Scientist: The target is the PTS HPr component phosphorylation site protein from Anaerobium acetethylicum: MHKIPVFLSDKEAVSKFVDIIKKFEYHCDLCCGNYAVDAKSLVGVAPLRGAPNLELIIHSEKPDKLIQSIEQYCC

The starting nanobody, numbered sequentially like the target, is: EVQLVESGGGLVQPGGSLRLSCAASGRTDSILVSGWFRQAPGKGRELVASILTPGGRTYYPDSVEGRFTISRDNAKRMVYLQMNSLRAEDTAVYYCAAIGKYSRSSEEQYWGQGTQVTVSS

The two are predicted to dock like this:
């Protein structure tokens, strides 16, 4: 399990982020405080645009390709 | 398990307004995010609004921001989409959607049947 701090600055970032995560078969959660949404769910991720202190939780032993793909959203 | 039923669609002139309603039933206390999607003929579904239950954070794409407002009435188990300054390009079937708390899969998204909105003179 890997925890990556992320920030989604605009509406395009939300859409691209979700599309990238969907390409991977393993599960990912996007956590905001005490709440988590499926990082593959556009309706769930969208209201987190601009939210501080987001963490992507990657449930894989081999997250490197995903992390590389989302590097522009990492804090 | 959550059931969603939309209402309020119809025919309206350009510049007009409509208010869509989404009634939720079942285990509605588990809903974390509610939203509205639309689908025009020959196009994919487009997210037009969402609202996070805790804190009430909202999202709108640029195509509707300033014209559409999502709101939630927890006591009535209702989610609304107020659509103002409607344009021909807003013509679509509008779907209510919800996801539950701690969902680990997109398969736990709930969808309504859709309501038609037509903007024409």
């Amino acid at each position: 399990m890997h925890k990556i701090p992320v920030f989604l600055s605009d509406k395009e970032a939300v859409s691209k982020f979700v599309d990238i995560i969907k390409k991977f078969e393993y599960h990912c959660d996007l956590c905001c405080g005490n709440y988590a949404v499926d990082a593959k769910s556009l309706v769930g991720v969208a209201p987190l645009r601009g939210a501080p202190n987001l963490e992507l939780i990657i449930h894989s032993e081999k997250p490197d390709k995903l992390i590389q793909s989302i590097e522009q959203y990492c804090c | 398990e959550v059931q969603l039923v939309e209402s309020g669609g119809g025919l309206v002139q350009p510049g007009g307004s409509l208010r869509l309603s989404c009634a939720a039933s079942g285990r509605t206390d588990s809903i974390l995010v509610s939203g509205w999607f639309r689908q025009a003929p020959g196009k994919g579904r487009e997210l037009v609004a969402s609202i996070l239950t805790p804190g009430g954070r909202t999202y709108y794409p640029d195509s509707v921001e300033g014209r559409f407002t999502i709101s939630r009435d927890n006591a009535k188990r209702m989610v609304y989409l107020q659509m103002n300054s409607l344009r021909a390009e807003d013509t679509a079937v509008y779907y209510c959607a919800a996801i539950g708390k701690y969902s680990r899969s997109s398969e736990e998204q709930y969808w309504g049947q859709g309501t038609q909105v037509t903007v024409s003179s």

All structures and binding effects here come from computer prediction, not laboratory measurement.

Is the binder mutation R104H predicted to improve on the starting design?

Colleague: No, it comes out roughly equal, so the start remains the baseline. Arg104, in CDR3, forms a salt bridge with the target's Asp29 and hydrogen bonds with its His27 and His59. Histidine only grazes the target, which suggests those bonds contribute little overall.

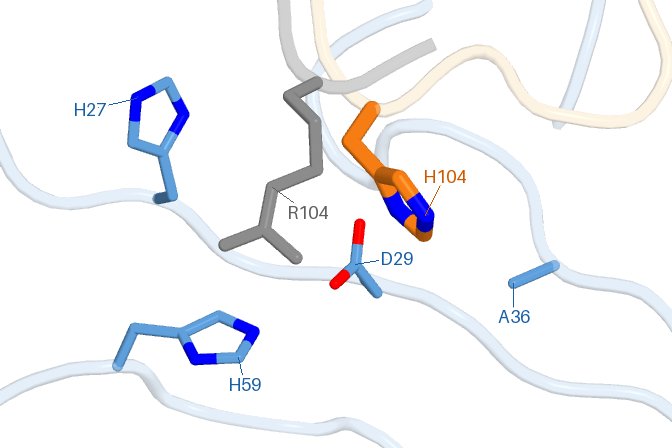
R104H beside target His27, Asp29, Ala36 and His59, with the old side chain gray, the new one orange and target residues blue. Each close-up shows one of several predicted models, with close polar atoms joined by dashes; some don't hold up in repeat predictions, and the text doesn't count them.

Scientist: How does Y59T affect recognition of the target?

Colleague: Predicted recognition suffers badly. Tyr59 in CDR2 rests against the target's Lys11 and Ala46, and with threonine the binder has no reliable placement. The short side chain probably cannot cover the surface that the ring does.

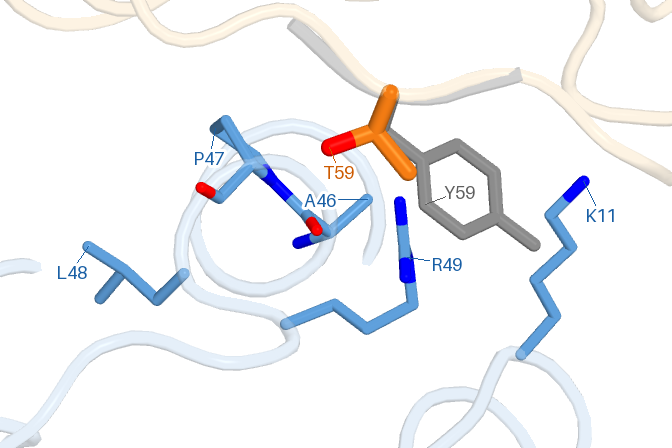
Y59T laid onto the earlier design's pose, with target Lys11, Ala46, Pro47, Leu48 and Arg49.

Scientist: Should I worry about what L32F does to binding?

Colleague: Yes, binding is predicted to worsen sharply. Leu32 in CDR1 sits against the target's Tyr35 and Val37. Phenylalanine is also hydrophobic, but it leaves the docking uncertain, perhaps because a rigid ring fits this spot poorly.

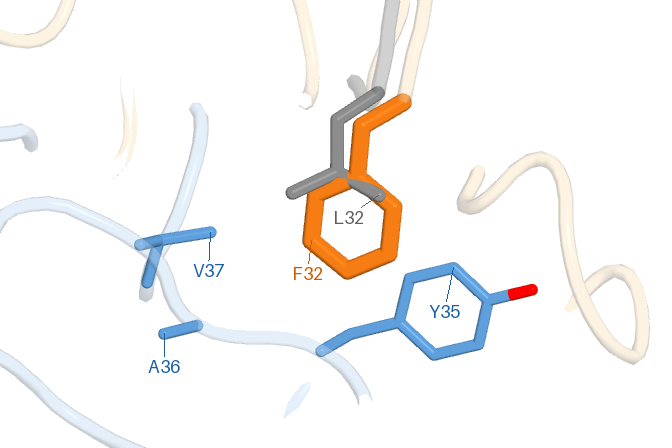
L32F with target Tyr35, Ala36 and Val37.

Scientist: With T58E, is binding tightened or loosened?

Colleague: Seemingly neither in the prediction, so Thr58 stays. This CDR2 residue only brushes the target's Pro47, and glutamate only brushes its Arg49, forming no salt bridge despite the opposite charges.

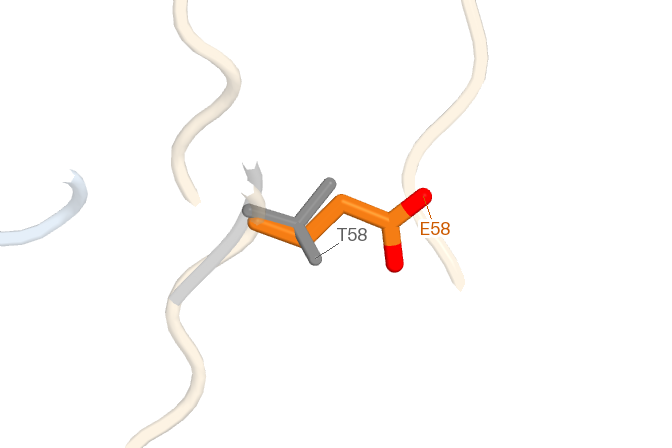
T58E, with no target residue close enough to be drawn.

Scientist: Would the binder hold on more firmly with L52F?

Colleague: Yes, a firmer hold is predicted, and L52F enters the baseline. Leu52 in CDR2 touches the target's Pro47, while phenylalanine also reaches Tyr35 and Leu48. The larger ring appears to fill out a hydrophobic patch. The binder's Ser50 also settles against target Pro47.

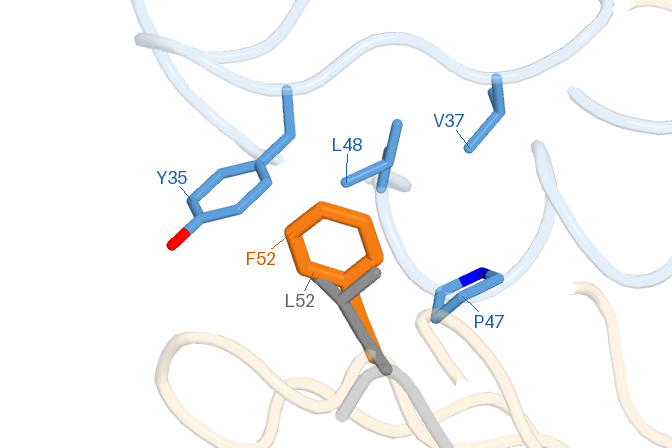
L52F with target Tyr35, Val37, Pro47 and Leu48.

Scientist: S50L: keep or toss?

Colleague: Toss; predicted binding is far worse. Ser50 in CDR2 now lies against the target's Pro47, and leucine leaves no trustworthy arrangement of the complex. There is probably too little room for it.

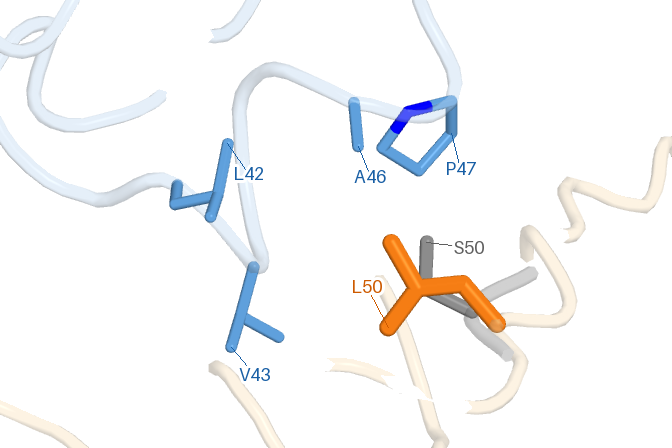
S50L with target Leu42, Val43, Ala46 and Pro47.

Scientist: Does R57S improve on the baseline?

Colleague: No, it is predicted to be a large step backward. Arg57 in CDR2 lies along the target's Pro47 and Ala51 and hydrogen bonds to the backbone of its Arg49. Serine seems too short for either job, keeping only a faint touch on Pro47. A backbone hydrogen bond from binder Ser106 to target Asp38 also disappears.

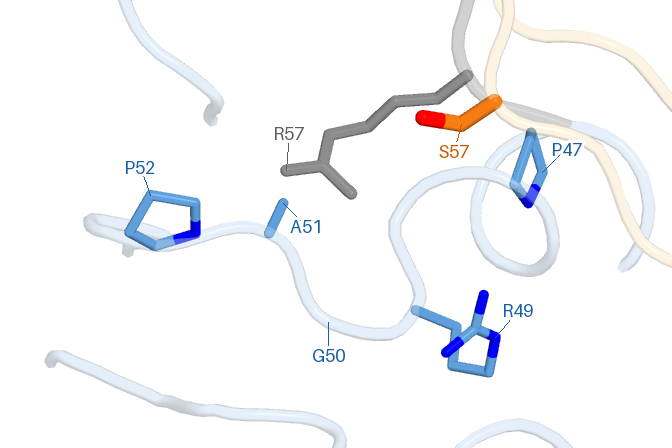
R57S with target Pro47, Arg49, Gly50, Ala51 and Pro52.

Scientist: What does G35A do to recognition?

Colleague: Modelled recognition suffers. At this CDR1 position, glycine and alanine both scarcely reach the target's Val43. The losses are elsewhere: binder Val33 leaves target Gly44, binder Leu47 leaves target Val43, and binder Ser106 loses its bond to target Asp38. The added methyl may shift how the binding face sits.

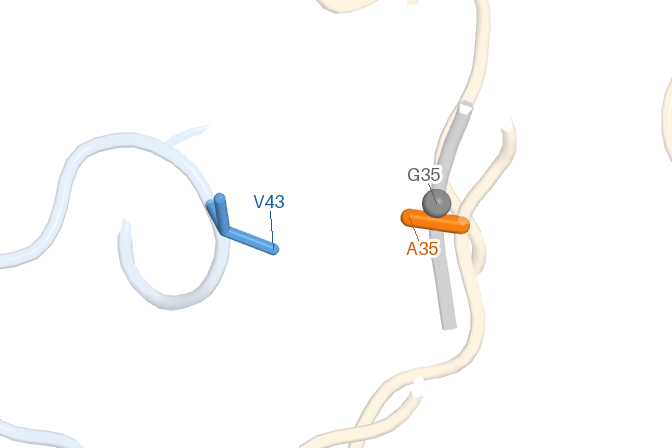
G35A with target Val43.

Scientist: Should I worry about what G55L does to binding?

Colleague: No, it is expected to enhance binding, and it joins L52F in the baseline. Gly55 in CDR2 has no steady target contact, and leucine just skims the target's Cys32. Binder Tyr59 gains contact with target Pro47, so the loop may settle differently, though leucine's own contact explains little.

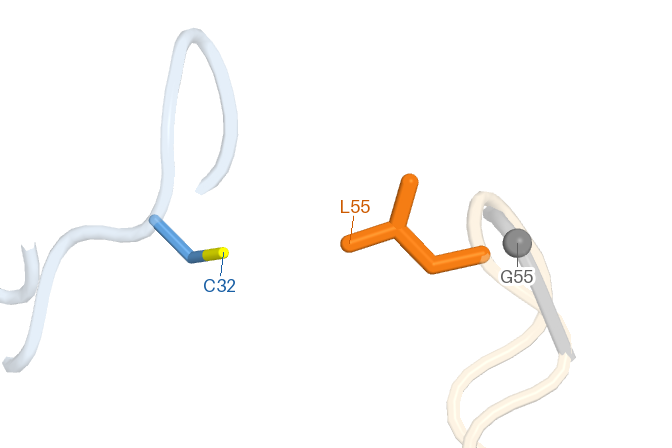
G55L with target Cys32.

Scientist: Does R57K tighten or loosen binding?

Colleague: It loosens it, going by the prediction. Lysine keeps the positive charge and lies against the target's Pro47, Leu48 and Ala51, but the hydrogen bond to the Arg49 backbone is gone. Charge and length alone apparently cannot replace arginine's guanidinium group.

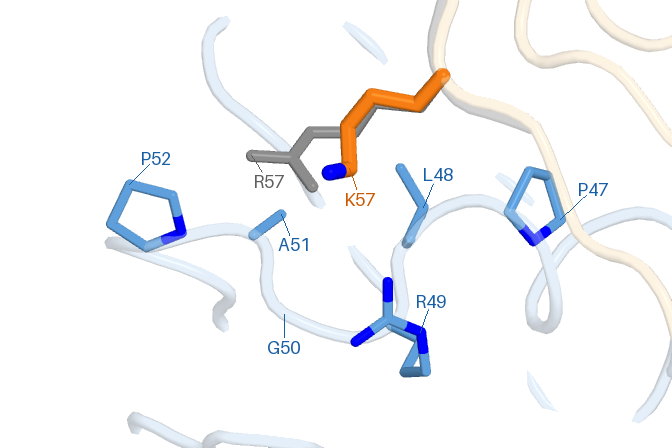
R57K with target Pro47, Leu48, Arg49, Gly50, Ala51 and Pro52.

Scientist: Would V33M give a firmer hold?

Colleague: No, the computed hold is far less firm. Val33 in CDR1 sits against the target's Val43 and Gly44, in a helix. With methionine there is no dependable docking, possibly because the longer chain crowds that helix.

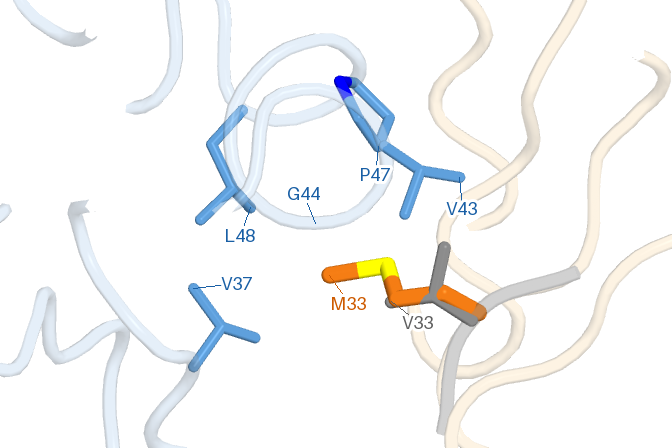
V33M with target Val37, Val43, Gly44, Pro47 and Leu48.

Scientist: V33E: keep or toss?

Colleague: Toss; predicted binding falls steeply. Valine's fit against target Val43 and Gly44 gives way to an unresolved complex. Glutamate would bring both extra length and a charge to a largely nonpolar surface.

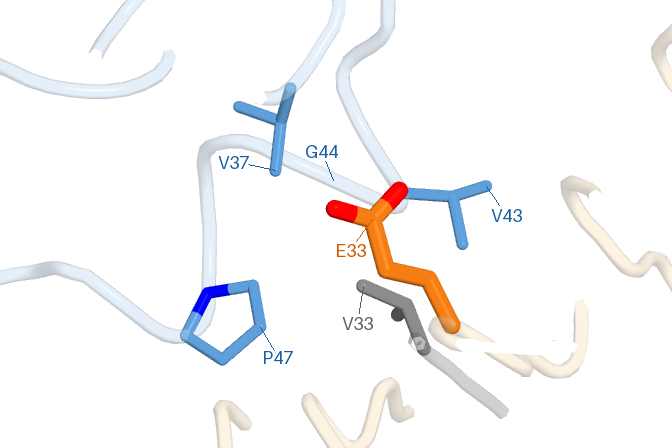
V33E with target Val37, Val43, Gly44 and Pro47.

Scientist: Is R57T an improvement on the baseline?

Colleague: No, it is predicted to be a step backward, so Arg57 stays. Threonine hydrogen bonds to the backbone of target Pro47, but gives up arginine's contacts with Arg49 and Ala51, presumably for lack of reach. Binder Tyr59 also comes off target Pro47, and binder Arg104 loses its backbone bond to target His27.

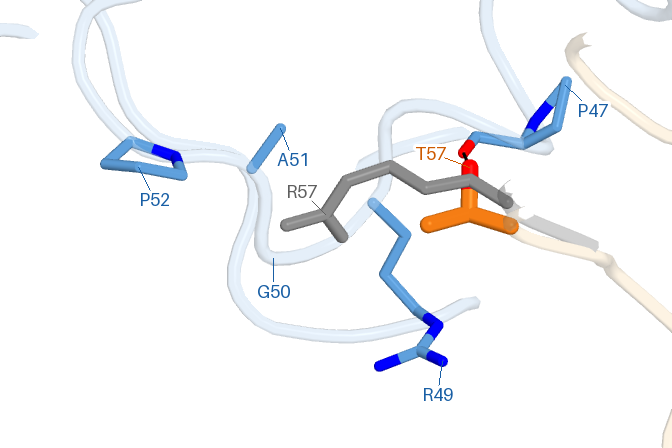
R57T with target Pro47, Arg49, Gly50, Ala51 and Pro52.

Scientist: How does V33S affect recognition?

Colleague: Predicted recognition improves, and V33S is carried into the baseline. Serine only lightly touches the target's Val43, Gly44 and Pro47, where valine presses on the first two, and binder Leu47 loses contact with target Val43. The contacts do not explain the gain, although a smaller side chain may relieve crowding.

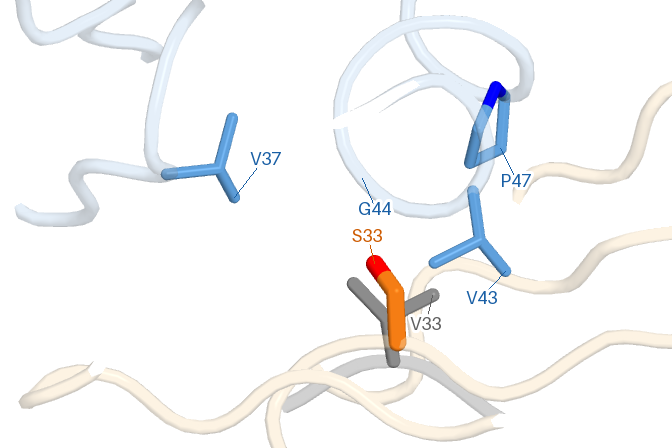
V33S with target Val37, Val43, Gly44 and Pro47.

Scientist: Should I worry about what S33H does to binding?

Colleague: Yes, binding is predicted to become much weaker. Serine makes light contact with the target helix, whereas with histidine the binder finds no clear position. Together with methionine and glutamate, histidine points to a size limit here.

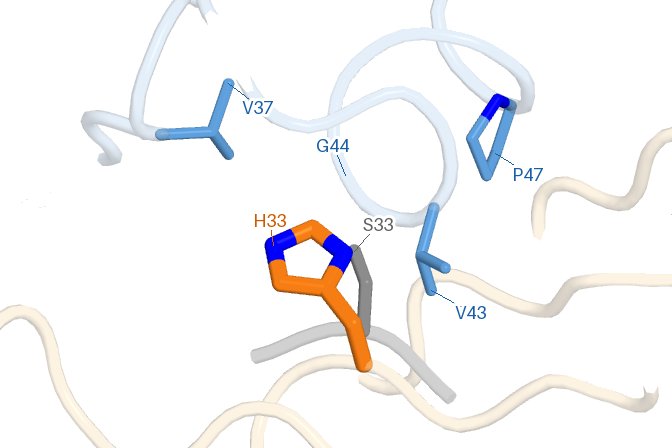
S33H with target Val37, Val43, Gly44 and Pro47.

Scientist: With S106R, is binding tighter or looser?

Colleague: Neither, as modelled, so Ser106 stays. In this baseline the CDR3 serine hardly touches the target's Asp38. Arginine does no more, forming no salt bridge with it.

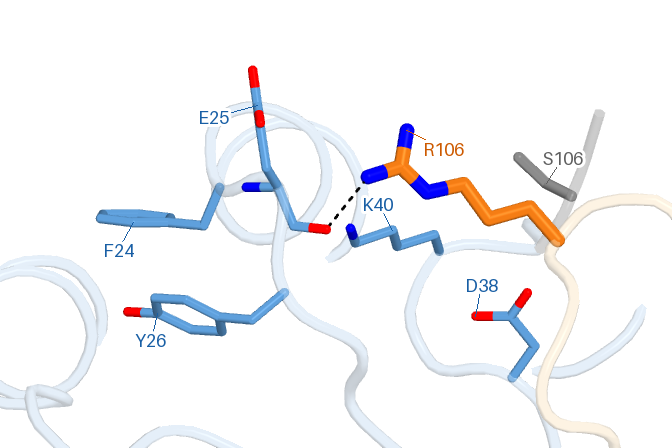
S106R, with the old binder laid onto the new pose, beside target Phe24, Glu25, Tyr26, Asp38 and Lys40.

Scientist: Would the binder grip more firmly with S105G?

Colleague: No, the predicted grip is about as before, and the baseline stands. Ser105 in CDR3 grazes the target's Asp38, while glycine grazes its His27. Little seems to depend on this side chain.

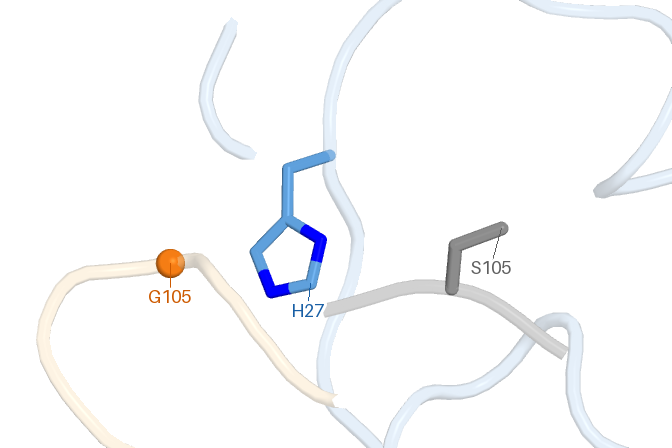
S105G, with the old binder laid onto the new pose, beside target His27.

Scientist: S50Y: keep or toss?

Colleague: Toss; computed binding is far worse. Binder Ser50 is by now tucked against the target's Val43 and Pro47, and tyrosine leaves the binder without a convincing position. As with leucine, bulk is the likely problem.

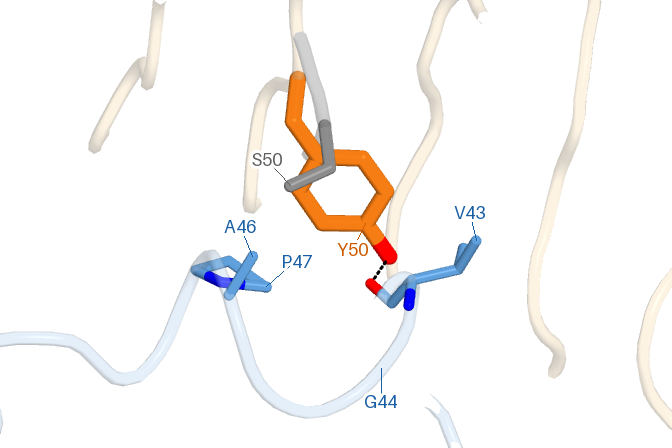
S50Y with target Val43, Gly44, Ala46 and Pro47.

Scientist: Which design comes out best overall?

Colleague: The one carrying V33S, L52F and G55L. It is predicted to bind far better than the start, with a confidently modelled interface. Its sequence is: EVQLVESGGGLVQPGGSLRLSCAASGRTDSILSSGWFRQAPGKGRELVASIFTPLGRTYYPDSVEGRFTISRDNAKRMVYLQMNSLRAEDTAVYYCAAIGKYSRSSEEQYWGQGTQVTVSS

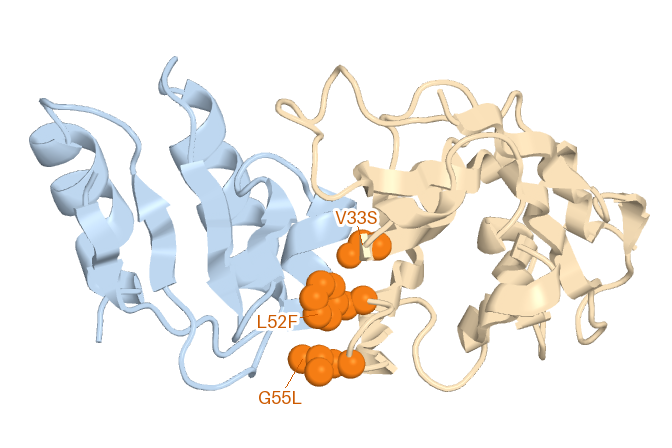
The final complex, with the target pale blue, the binder pale orange and the side chains that differ from the start as orange spheres.

Scientist: So what does this target want from a binder?

Colleague: The predictions favor a close fit around the target's Val43 and Pro47, carried largely by CDR2. On the binder, that means an aromatic Phe52 spanning target Tyr35, Val37, Pro47 and Leu48, and Tyr59 against target Lys11, Ala46 and Pro47. It also means Arg57, which reaches the target backbone at Pro47 and Arg49 and outperforms lysine, threonine and serine. Leucine is preferred to glycine at binder position 55, and to phenylalanine at 32.

The binder's framework adds Phe37 against target Val43, Leu47 against target Leu42, and salt bridges from Asp62 and Glu65 to target Lys11, though no step tests these.

The predictions also favor small residues facing the target helix: serine at binder positions 33 and 50, and glycine at 35. They argue against adding bulk there, or shortening Arg57 or Tyr59. The mutations tried at CDR3 positions 104 to 106 make little predicted difference.